Designing a nanobody against an Eggerthellaceae response regulator

The surface this nanobody covered was mostly helical, with greasy patches set among charged side chains and a few loop residues. It belonged to a response regulator transcription factor from Eggerthellaceae, possibly just one domain of it.

The target: SRDRRGERDLEARVCLAAARYKLSPREQEVLAIWATGHTGAYIEKQLFISKNTVKTHLNHIYAKTKTANREELLELLEALDEQS

The starting nanobody: QVQLQESGGGLVQAGGSLRLSCAASGTTLRFKVVGWYRQAPGKERELVAGITSDGTTKYADSVKGRFTISRDNAKNTVYLQMNSLKPEDTAVYYCAVVNLFARPGSPTGFYWGQGTQVTVSS

Backbone model:
């Protein structure tokens, strides 16, 4: 079964990151799914968007957050939770 | 928790129309990715229509031009208007809302309703 406490903590951190780094609503959705550990193909299916659109959103997220990969994004998200 | 309730199904003659409703509680549907899926006996559940967070719509080829998905934010409800119904549209219709935080290995990446039966007679 799902860990609801962990989902709420991640959701809050994603919301904080979206506000701080001025992510668009679509970028916030992509970040949410990406941060949980899914593939780009899964994001395509869940959000009804193309592979190129997912790639564009991820590139924009990386640029706005000044991160280079998922590991760095997760470290950033964990730091935001600790600051709150 | 998120709950979705479909309504509006029933028995209708071919060529007729039905409007399905999906009312949500425990979440707001505004800016959510919402889909209508259907499952006929012995078949896999398939996407019929979807509406993205920015309002863009997507339709299965088999329903394009006949079905319209829409969202009413004031009522926290998503609709599926089904026109020119055919016997092959007979199925249980399910509303689904994306779960952005579903973990890998979870059995579903959506919150699902219980479904509403649509039966189209010739």
């Amino acid at each position: 079964s799902r860990d609801r406490r962990g989902e709420r903590d991640l959701e809050a951190r994603v919301c904080l990151a979206a506000a701080r780094y001025k992510l668009s609503p679509r970028e916030q959705e992509v970040l949410a799914i990406w941060a949980t550990g899914h593939t780009g193909a899964y994001i395509e299916k869940q959000l009804f968007i193309s592979k190129n659109t997912v790639k564009t959103h991820l590139n924009h997220i990386y640029a706005k957050t000044k991160t280079a990969n998922r590991e760095e994004l997760l470290e950033l998200l964990e730091a935001l939770d600790e600051q709150s | 928790q998120v709950q979705l309730q479909e309504s509006g199904g029933g028995l209708v003659q071919a060529g007729g129309s039905l409007r399905l409703s999906c009312a949500a509680s425990g979440t707001t549907l505004r800016f959510k990715v919402v889909g209508w899926y259907r499952q006929a006996p012995g078949k896999e559940r398939e996407l019929v229509a979807g509406i993205t967070s920015d309002g863009t719509t997507k339709y299965a080829d088999s329903v394009k031009g006949r079905f319209t998905i829409s969202r009413d934010n004031a009522k926290n409800t998503v609709y599926l208007q089904m026109n020119s119904l055919k016997p092959e549209d007979t199925a249980v219709y399910y509303c689904a809302v994306v779960n952005l935080f579903a973990r890998p290995g979870s059995p579903t990446g959506f919150y699902w309703g219980q479904g509403t039966q649509v039966t189209v007679s010739s």

The nanobody's third binding loop, CDR3, lay across the target from Leu10 to His38 and Gln46, while CDR1, CDR2 and the framework gathered around the target's Phe48. Numbering runs sequentially along each chain, not by an antibody scheme. Every structure and effect on binding here was computed rather than measured. Each trial changed the best design so far, called the template.

Trial 1. In CDR1, phenylalanine 31 went to tryptophan and valine 33 to isoleucine. Phe31 had grazed the target's Glu29, and Val33 had rested on Leu47 and Phe48. For predicted binding, the pair was detrimental. Trp31 reached Gln28, Ile33 traded Phe48 for Gln46, and the binder's Gly109 lost its backbone hydrogen bond to Gln46. The extra bulk may have nudged the binder out of place.

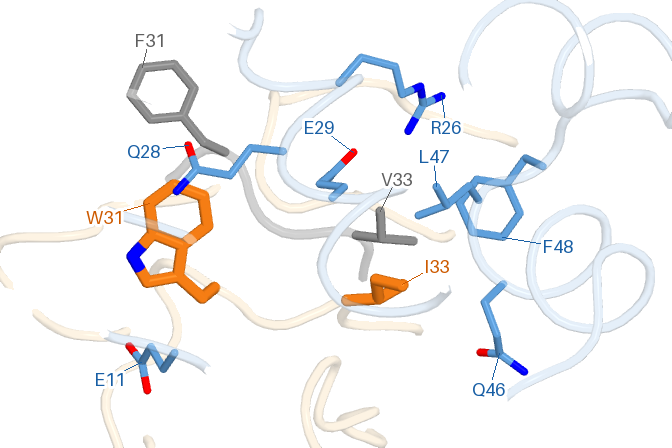
Valine 33 to isoleucine and phenylalanine 31 to tryptophan near the target's Gln28, Glu29, Gln46, Leu47 and Phe48, with old side chains gray, new ones orange and target residues blue. Only one of the repeated predictions is pictured each time, with dashes for its possible hydrogen bonds; a bond that most other predictions lack is treated as absent in the text.

Trial 2. Phenylalanine 31, at the fringe of the target's Glu29, became methionine. In CDR3, alanine 102, whose backbone hydrogen-bonded to the target's His38, became valine. The computed interface was worse than the template's. Met31 still brushed Glu29 and Val102 kept the bond, so the contacts left the decline unexplained.

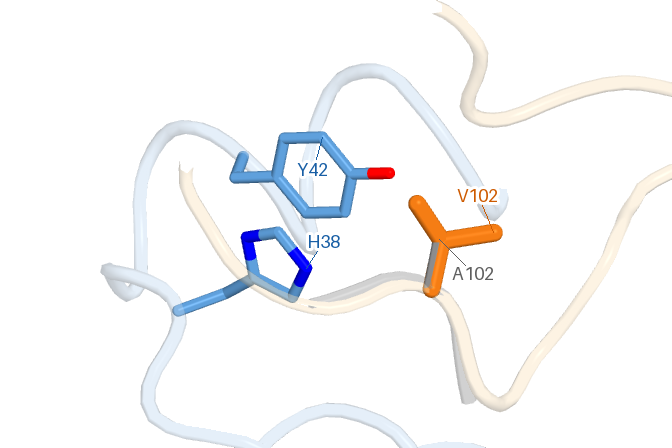
Alanine 102 to valine beside the target's His38 and Tyr42.

Trial 3. This trial changed threonine 52 to isoleucine in CDR2 and proline 104 to leucine in CDR3. Thr52 had sat against the target's Phe48, and Pro104 against Thr36, Gly37 and His38. Incorporating both sharply reduced predicted affinity. Ile52 held on to Phe48, while Leu104 let go of Thr36. Proline's ring may have helped shape the loop, though either change could have been responsible.

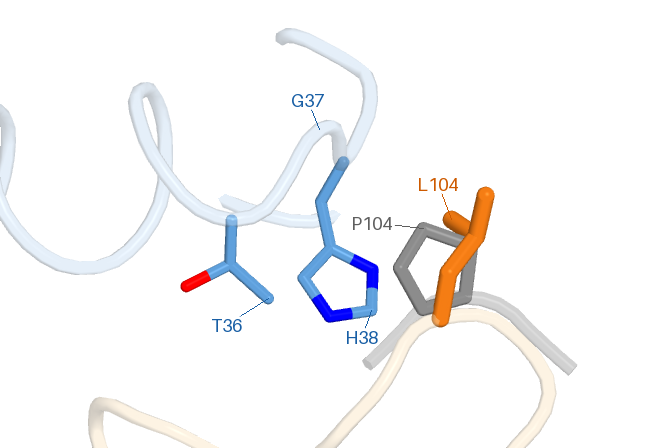
Proline 104 to leucine beside the target's Thr36, Gly37 and His38.

Trial 4. Threonine 52 went to aspartate, leucine 100 to alanine and arginine 103 to leucine. Thr52 had touched the target's Phe48, Leu100 had nestled against Glu29, Ala32 and Ile33, and Arg103 had skimmed Glu7 and His38. Binding was expected to fall far below the template's. No reliable complex emerged. Shrinking Leu100 and placing a charge beside Phe48 were both plausible costs at a greasy surface.

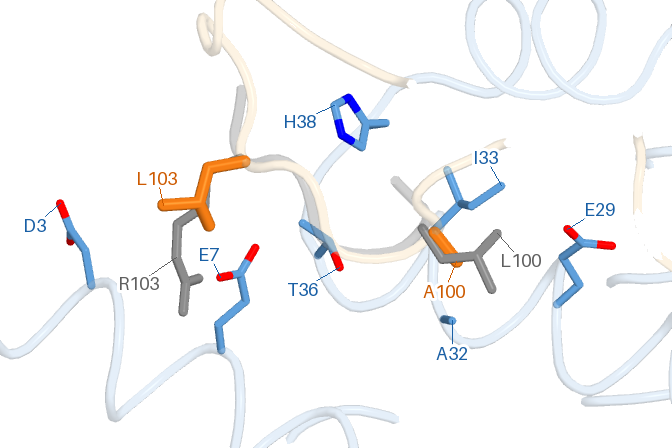
Leucine 100 to alanine and arginine 103 to leucine near the target's Glu7, Glu29, Ala32, Ile33 and His38.

Trial 5. In CDR3, glycine 109, whose backbone hydrogen-bonded to the target's Gln46, became leucine. Modelled recognition of the target improved, and this variant became the template. Leu109 made only glancing contact with His38 and Tyr42, the Gln46 bond disappeared, and the binder's Pro104 slipped off Thr36. A little added nonpolar cover may have helped, but the contacts hardly accounted for the gain.

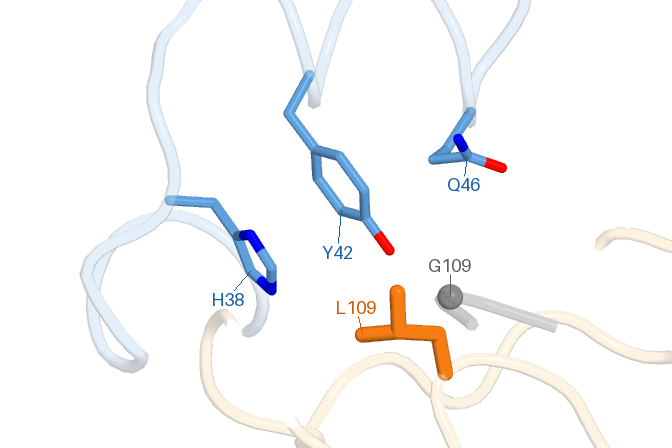
Glycine 109 to leucine near the target's His38, Tyr42 and Gln46.

Trial 6. In CDR2, glycine 50 became lysine and threonine 52 became isoleucine. Gly50 had just reached the target's Phe48, and Thr52 had leaned on it. The pair was highly detrimental to predicted binding. The binder's position became uncertain. A long, charged lysine may have found no room beside that ring, although Ile52 had now appeared in two setbacks.

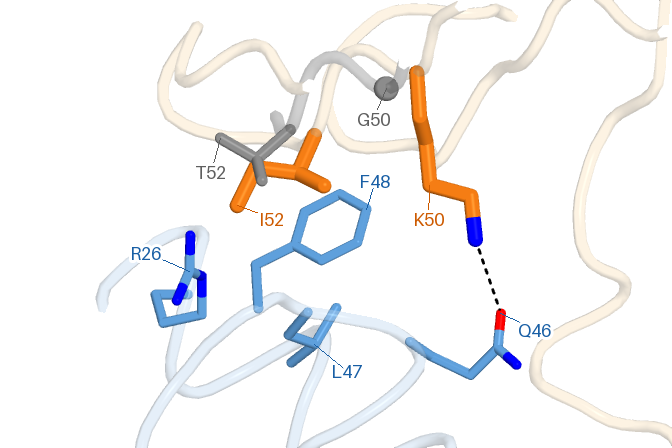
Threonine 52 to isoleucine and glycine 50 to lysine near the target's Gln46, Leu47 and Phe48.

Trial 7. Asparagine 99, a CDR3 residue hydrogen-bonded to the target's Glu7, became serine. The computed interface was far worse than the template's, with no dependable binding arrangement. In this setting, the shorter serine perhaps could not reach the glutamate as asparagine had.

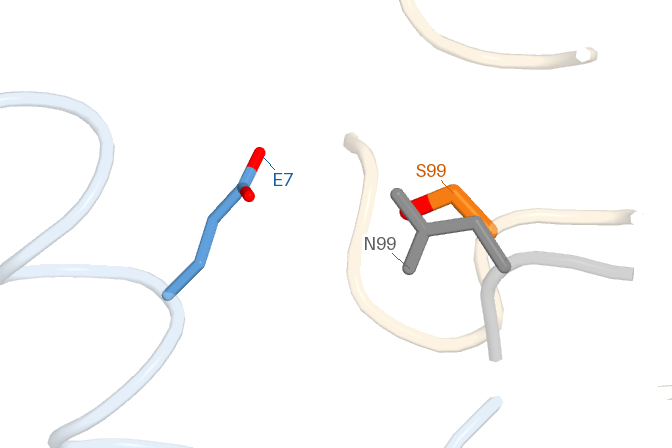
Asparagine 99 to serine beside the target's Glu7.

Trial 8. Leucine 109 went to tyrosine and phenylalanine 110 to isoleucine. Leu109 had brushed the target's His38 and Tyr42, and Phe110 had lain against Gln46. Together the changes cut predicted affinity steeply, and the complex could not be placed with confidence. Moving the aromatic ring one position along CDR3 may have crowded one spot while underfilling the next.

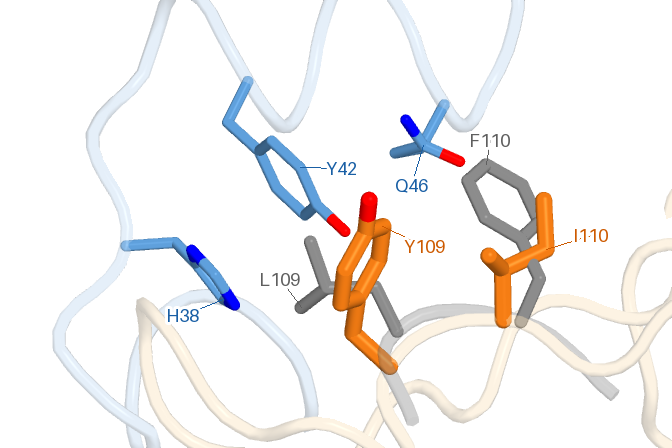
Leucine 109 to tyrosine and phenylalanine 110 to isoleucine near the target's His38, Tyr42 and Gln46.

Trial 9. Aspartate 54 became valine and threonine 57 became methionine in CDR2, while asparagine 99 became serine. Asp54 had formed a salt bridge with the target's Arg26, Thr57 had no lasting contact, and Asn99 had bonded to Glu7. Binding was expected to increase, and all three were carried into the new template. Val54 settled against Pro25 and Glu29, its backbone hydrogen-bonding to the latter, while Met57 grazed Phe48 and Ser99 grazed Glu7. The binder's Thr52 gained a bond to Glu29 and its Phe31 met Glu11 and Cys15, though its framework Leu47 left Phe48. Since Ser99 alone had been costly, the CDR2 changes probably compensated, perhaps by seating that loop more snugly.

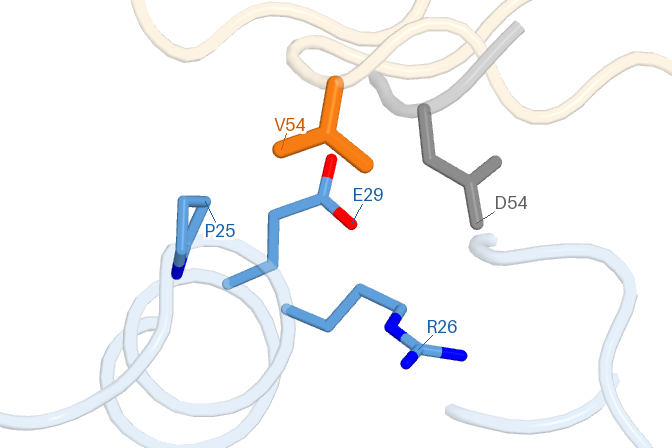
Aspartate 54 to valine near the target's Pro25, Arg26 and Glu29.

Trial 10. Arginine 103, now salt-bridged to the target's Asp3, went to glutamine, and proline 104, lying on Gly37 and His38, went to tryptophan. Predicted recognition was much poorer than the template's. No trustworthy complex formed in the model. Swapping a compact, rigid proline for the largest side chain may have distorted CDR3, and the charge pair was removed too.

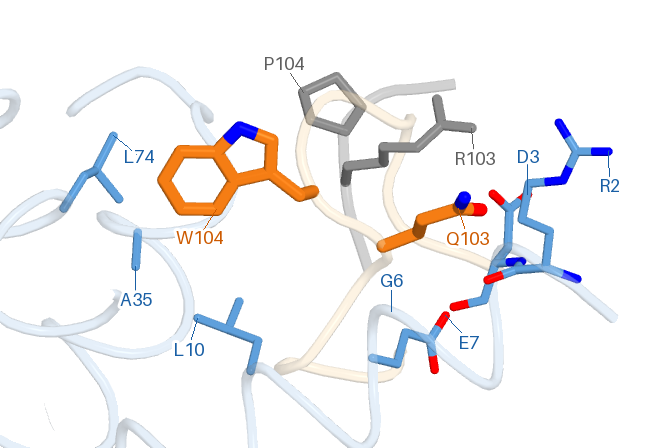
Arginine 103 to glutamine and proline 104 to tryptophan, laid onto the template's pose near the target's Asp3, Glu7, Leu10 and Ala35.

Trial 11. Threonine 52 became valine and phenylalanine 101 became tyrosine. Thr52 had bonded to the target's Glu29 while touching Leu47 and Phe48, and Phe101 had fitted among Glu7, Leu10, Glu11, Val14 and Ala32. For modelled binding, the pair was severely detrimental, leaving the binder's placement unresolved. Valine lacked the hydroxyl that had served Glu29, while tyrosine brought one into a largely greasy patch. Either could have mattered.

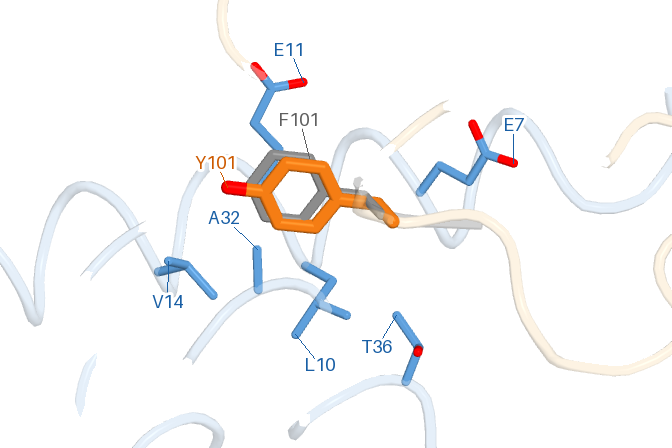
Phenylalanine 101 to tyrosine among the target's Glu7, Leu10, Glu11, Val14 and Ala32.

Trial 12. Valine 54, set against the target's Pro25 and Glu29, went to leucine. Leucine 100, against Glu29, Ala32 and Ile33, went to histidine. The computed interface ranked far below the template's, and no convincing arrangement was found. A polar ring probably suited Ala32 and Ile33 poorly, and the longer Leu54 may also have strained CDR2.

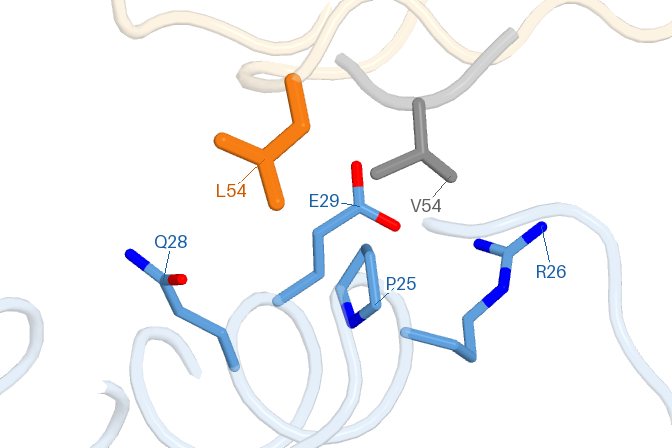
Valine 54 to leucine near the target's Pro25, Arg26, Gln28 and Glu29.

Trial 13. Isoleucine 51, a CDR2 residue just within reach of the target's Phe48, became methionine, and leucine 109, by now resting on His38, returned to glycine. Incorporating both greatly boosted predicted affinity, giving a new template. Met51 still only grazed Phe48, and Gly109 made no consistent contact. The binder's Pro104 regained Thr36 and its Phe110 met Tyr42, while its Thr108 left Arg4. Glycine may have let CDR3 settle around the remodelled interface, even though leucine had helped earlier, but methionine's share could not be separated.

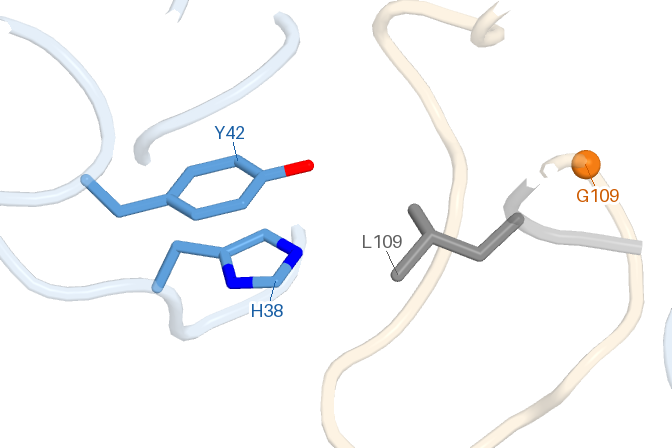
Leucine 109 to glycine near the target's His38 and Tyr42.

Trial 14. Arginine 103, now only skimming the target's Gly6, Glu7, Thr36 and His38, became leucine. Binding was expected to stay about level, so the template was kept. Leu103 rested on Thr36. The charge seemed dispensable here, which hinted that the other changes drove the decline in trial 4.

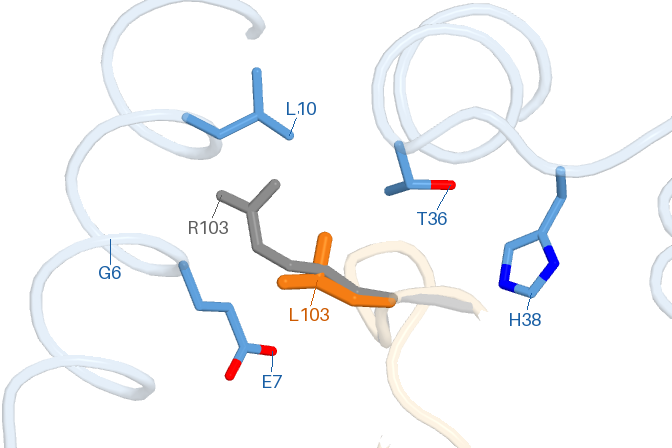
Arginine 103 to leucine near the target's Glu7, Thr36 and His38.

Trial 15. Serine 99 went to threonine, leucine 100 to isoleucine and phenylalanine 110 to arginine. Ser99 had by now formed a hydrogen bond to the target's Glu7, Leu100 had covered Glu29, Ala32 and Ile33, and Phe110 had lain on Tyr42. Modelled recognition was far poorer than the template's. Thr99 merely brushed Glu7, Ile100 kept leucine's partners, and Arg110 bonded to Gln46. The binder's Thr108 also bonded to Glu7, and its Leu47 returned to Phe48. These additions apparently could not offset the lost aromatic packing or two newly branched side chains stiffening the loop.

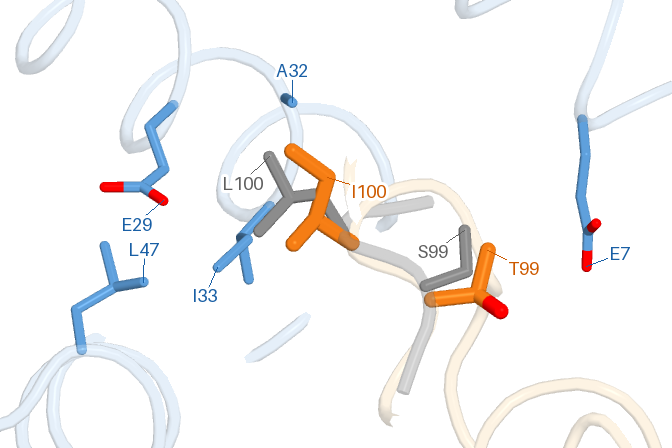
Leucine 100 to isoleucine and serine 99 to threonine near the target's Glu7, Glu29, Ala32 and Ile33.

Trial 16. Phenylalanine 101 became histidine, proline 104 lysine and phenylalanine 110 glutamine. They had covered, respectively, the target's patch around Leu10 and Val14, the stretch from Thr36 to His38, and Tyr42. The set was strongly detrimental to predicted binding. His101 lost Glu7 and Leu10, Gln110 found no steady partner, and the binder's Ala102 lost its bond to His38. Lys104 added a backbone bond to Thr36 and the binder's Leu47 regained Phe48, but replacing three nonpolar side chains with polar ones probably sacrificed too much packing.

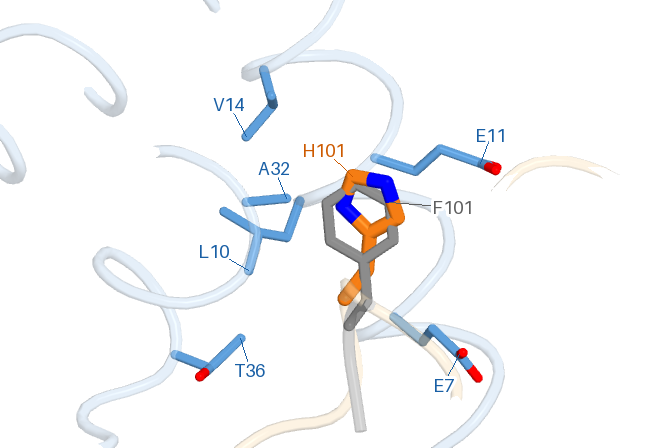
Phenylalanine 101 to histidine among the target's Glu7, Leu10, Glu11, Val14 and Ala32.

The best design came from trial 13 and was predicted to bind far better than the start, with a confidently modelled interface. It carried Met51, Val54, Met57 and Ser99.

Its sequence: QVQLQESGGGLVQAGGSLRLSCAASGTTLRFKVVGWYRQAPGKERELVAGMTSVGTMKYADSVKGRFTISRDNAKNTVYLQMNSLKPEDTAVYYCAVVSLFARPGSPTGFYWGQGTQVTVSS

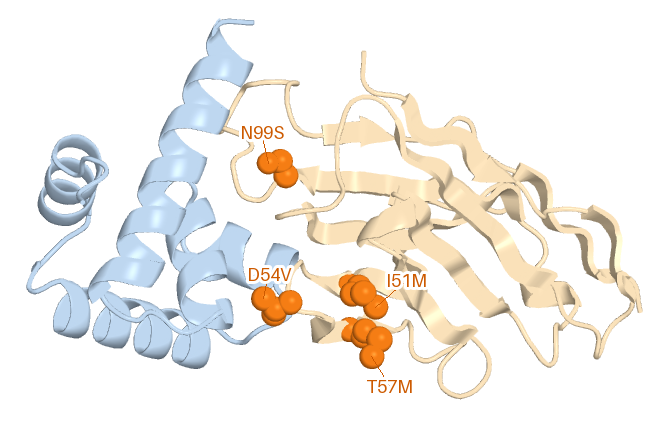
The final complex, with the target pale blue, the binder pale orange and side chains that differ from the start as orange spheres.

The predictions favored a nonpolar CDR3 core: Leu100 on the target's Ala32 and Ile33, Phe101 on Leu10 and Val14, compact Pro104 on Thr36 through His38, and aromatic Phe110 on Tyr42. In CDR2 they favored small side chains, with Thr52 and Ser53 hydrogen-bonding to the target's Glu29 and Val54 against Pro25. The binder's Val33, Thr52 and Lys58 surrounded Phe48, while its Ser99 and Ala102 backbone bonded to Glu7 and His38. Position 103 tolerated leucine, and the preferences at 99 and 109 appeared to depend on the rest of the design. The predictions argued against polar replacements in the CDR3 core, extra bulk in CDR1 or at 50 and 104, and giving up Thr52, although these warnings all rested on changes made in combination.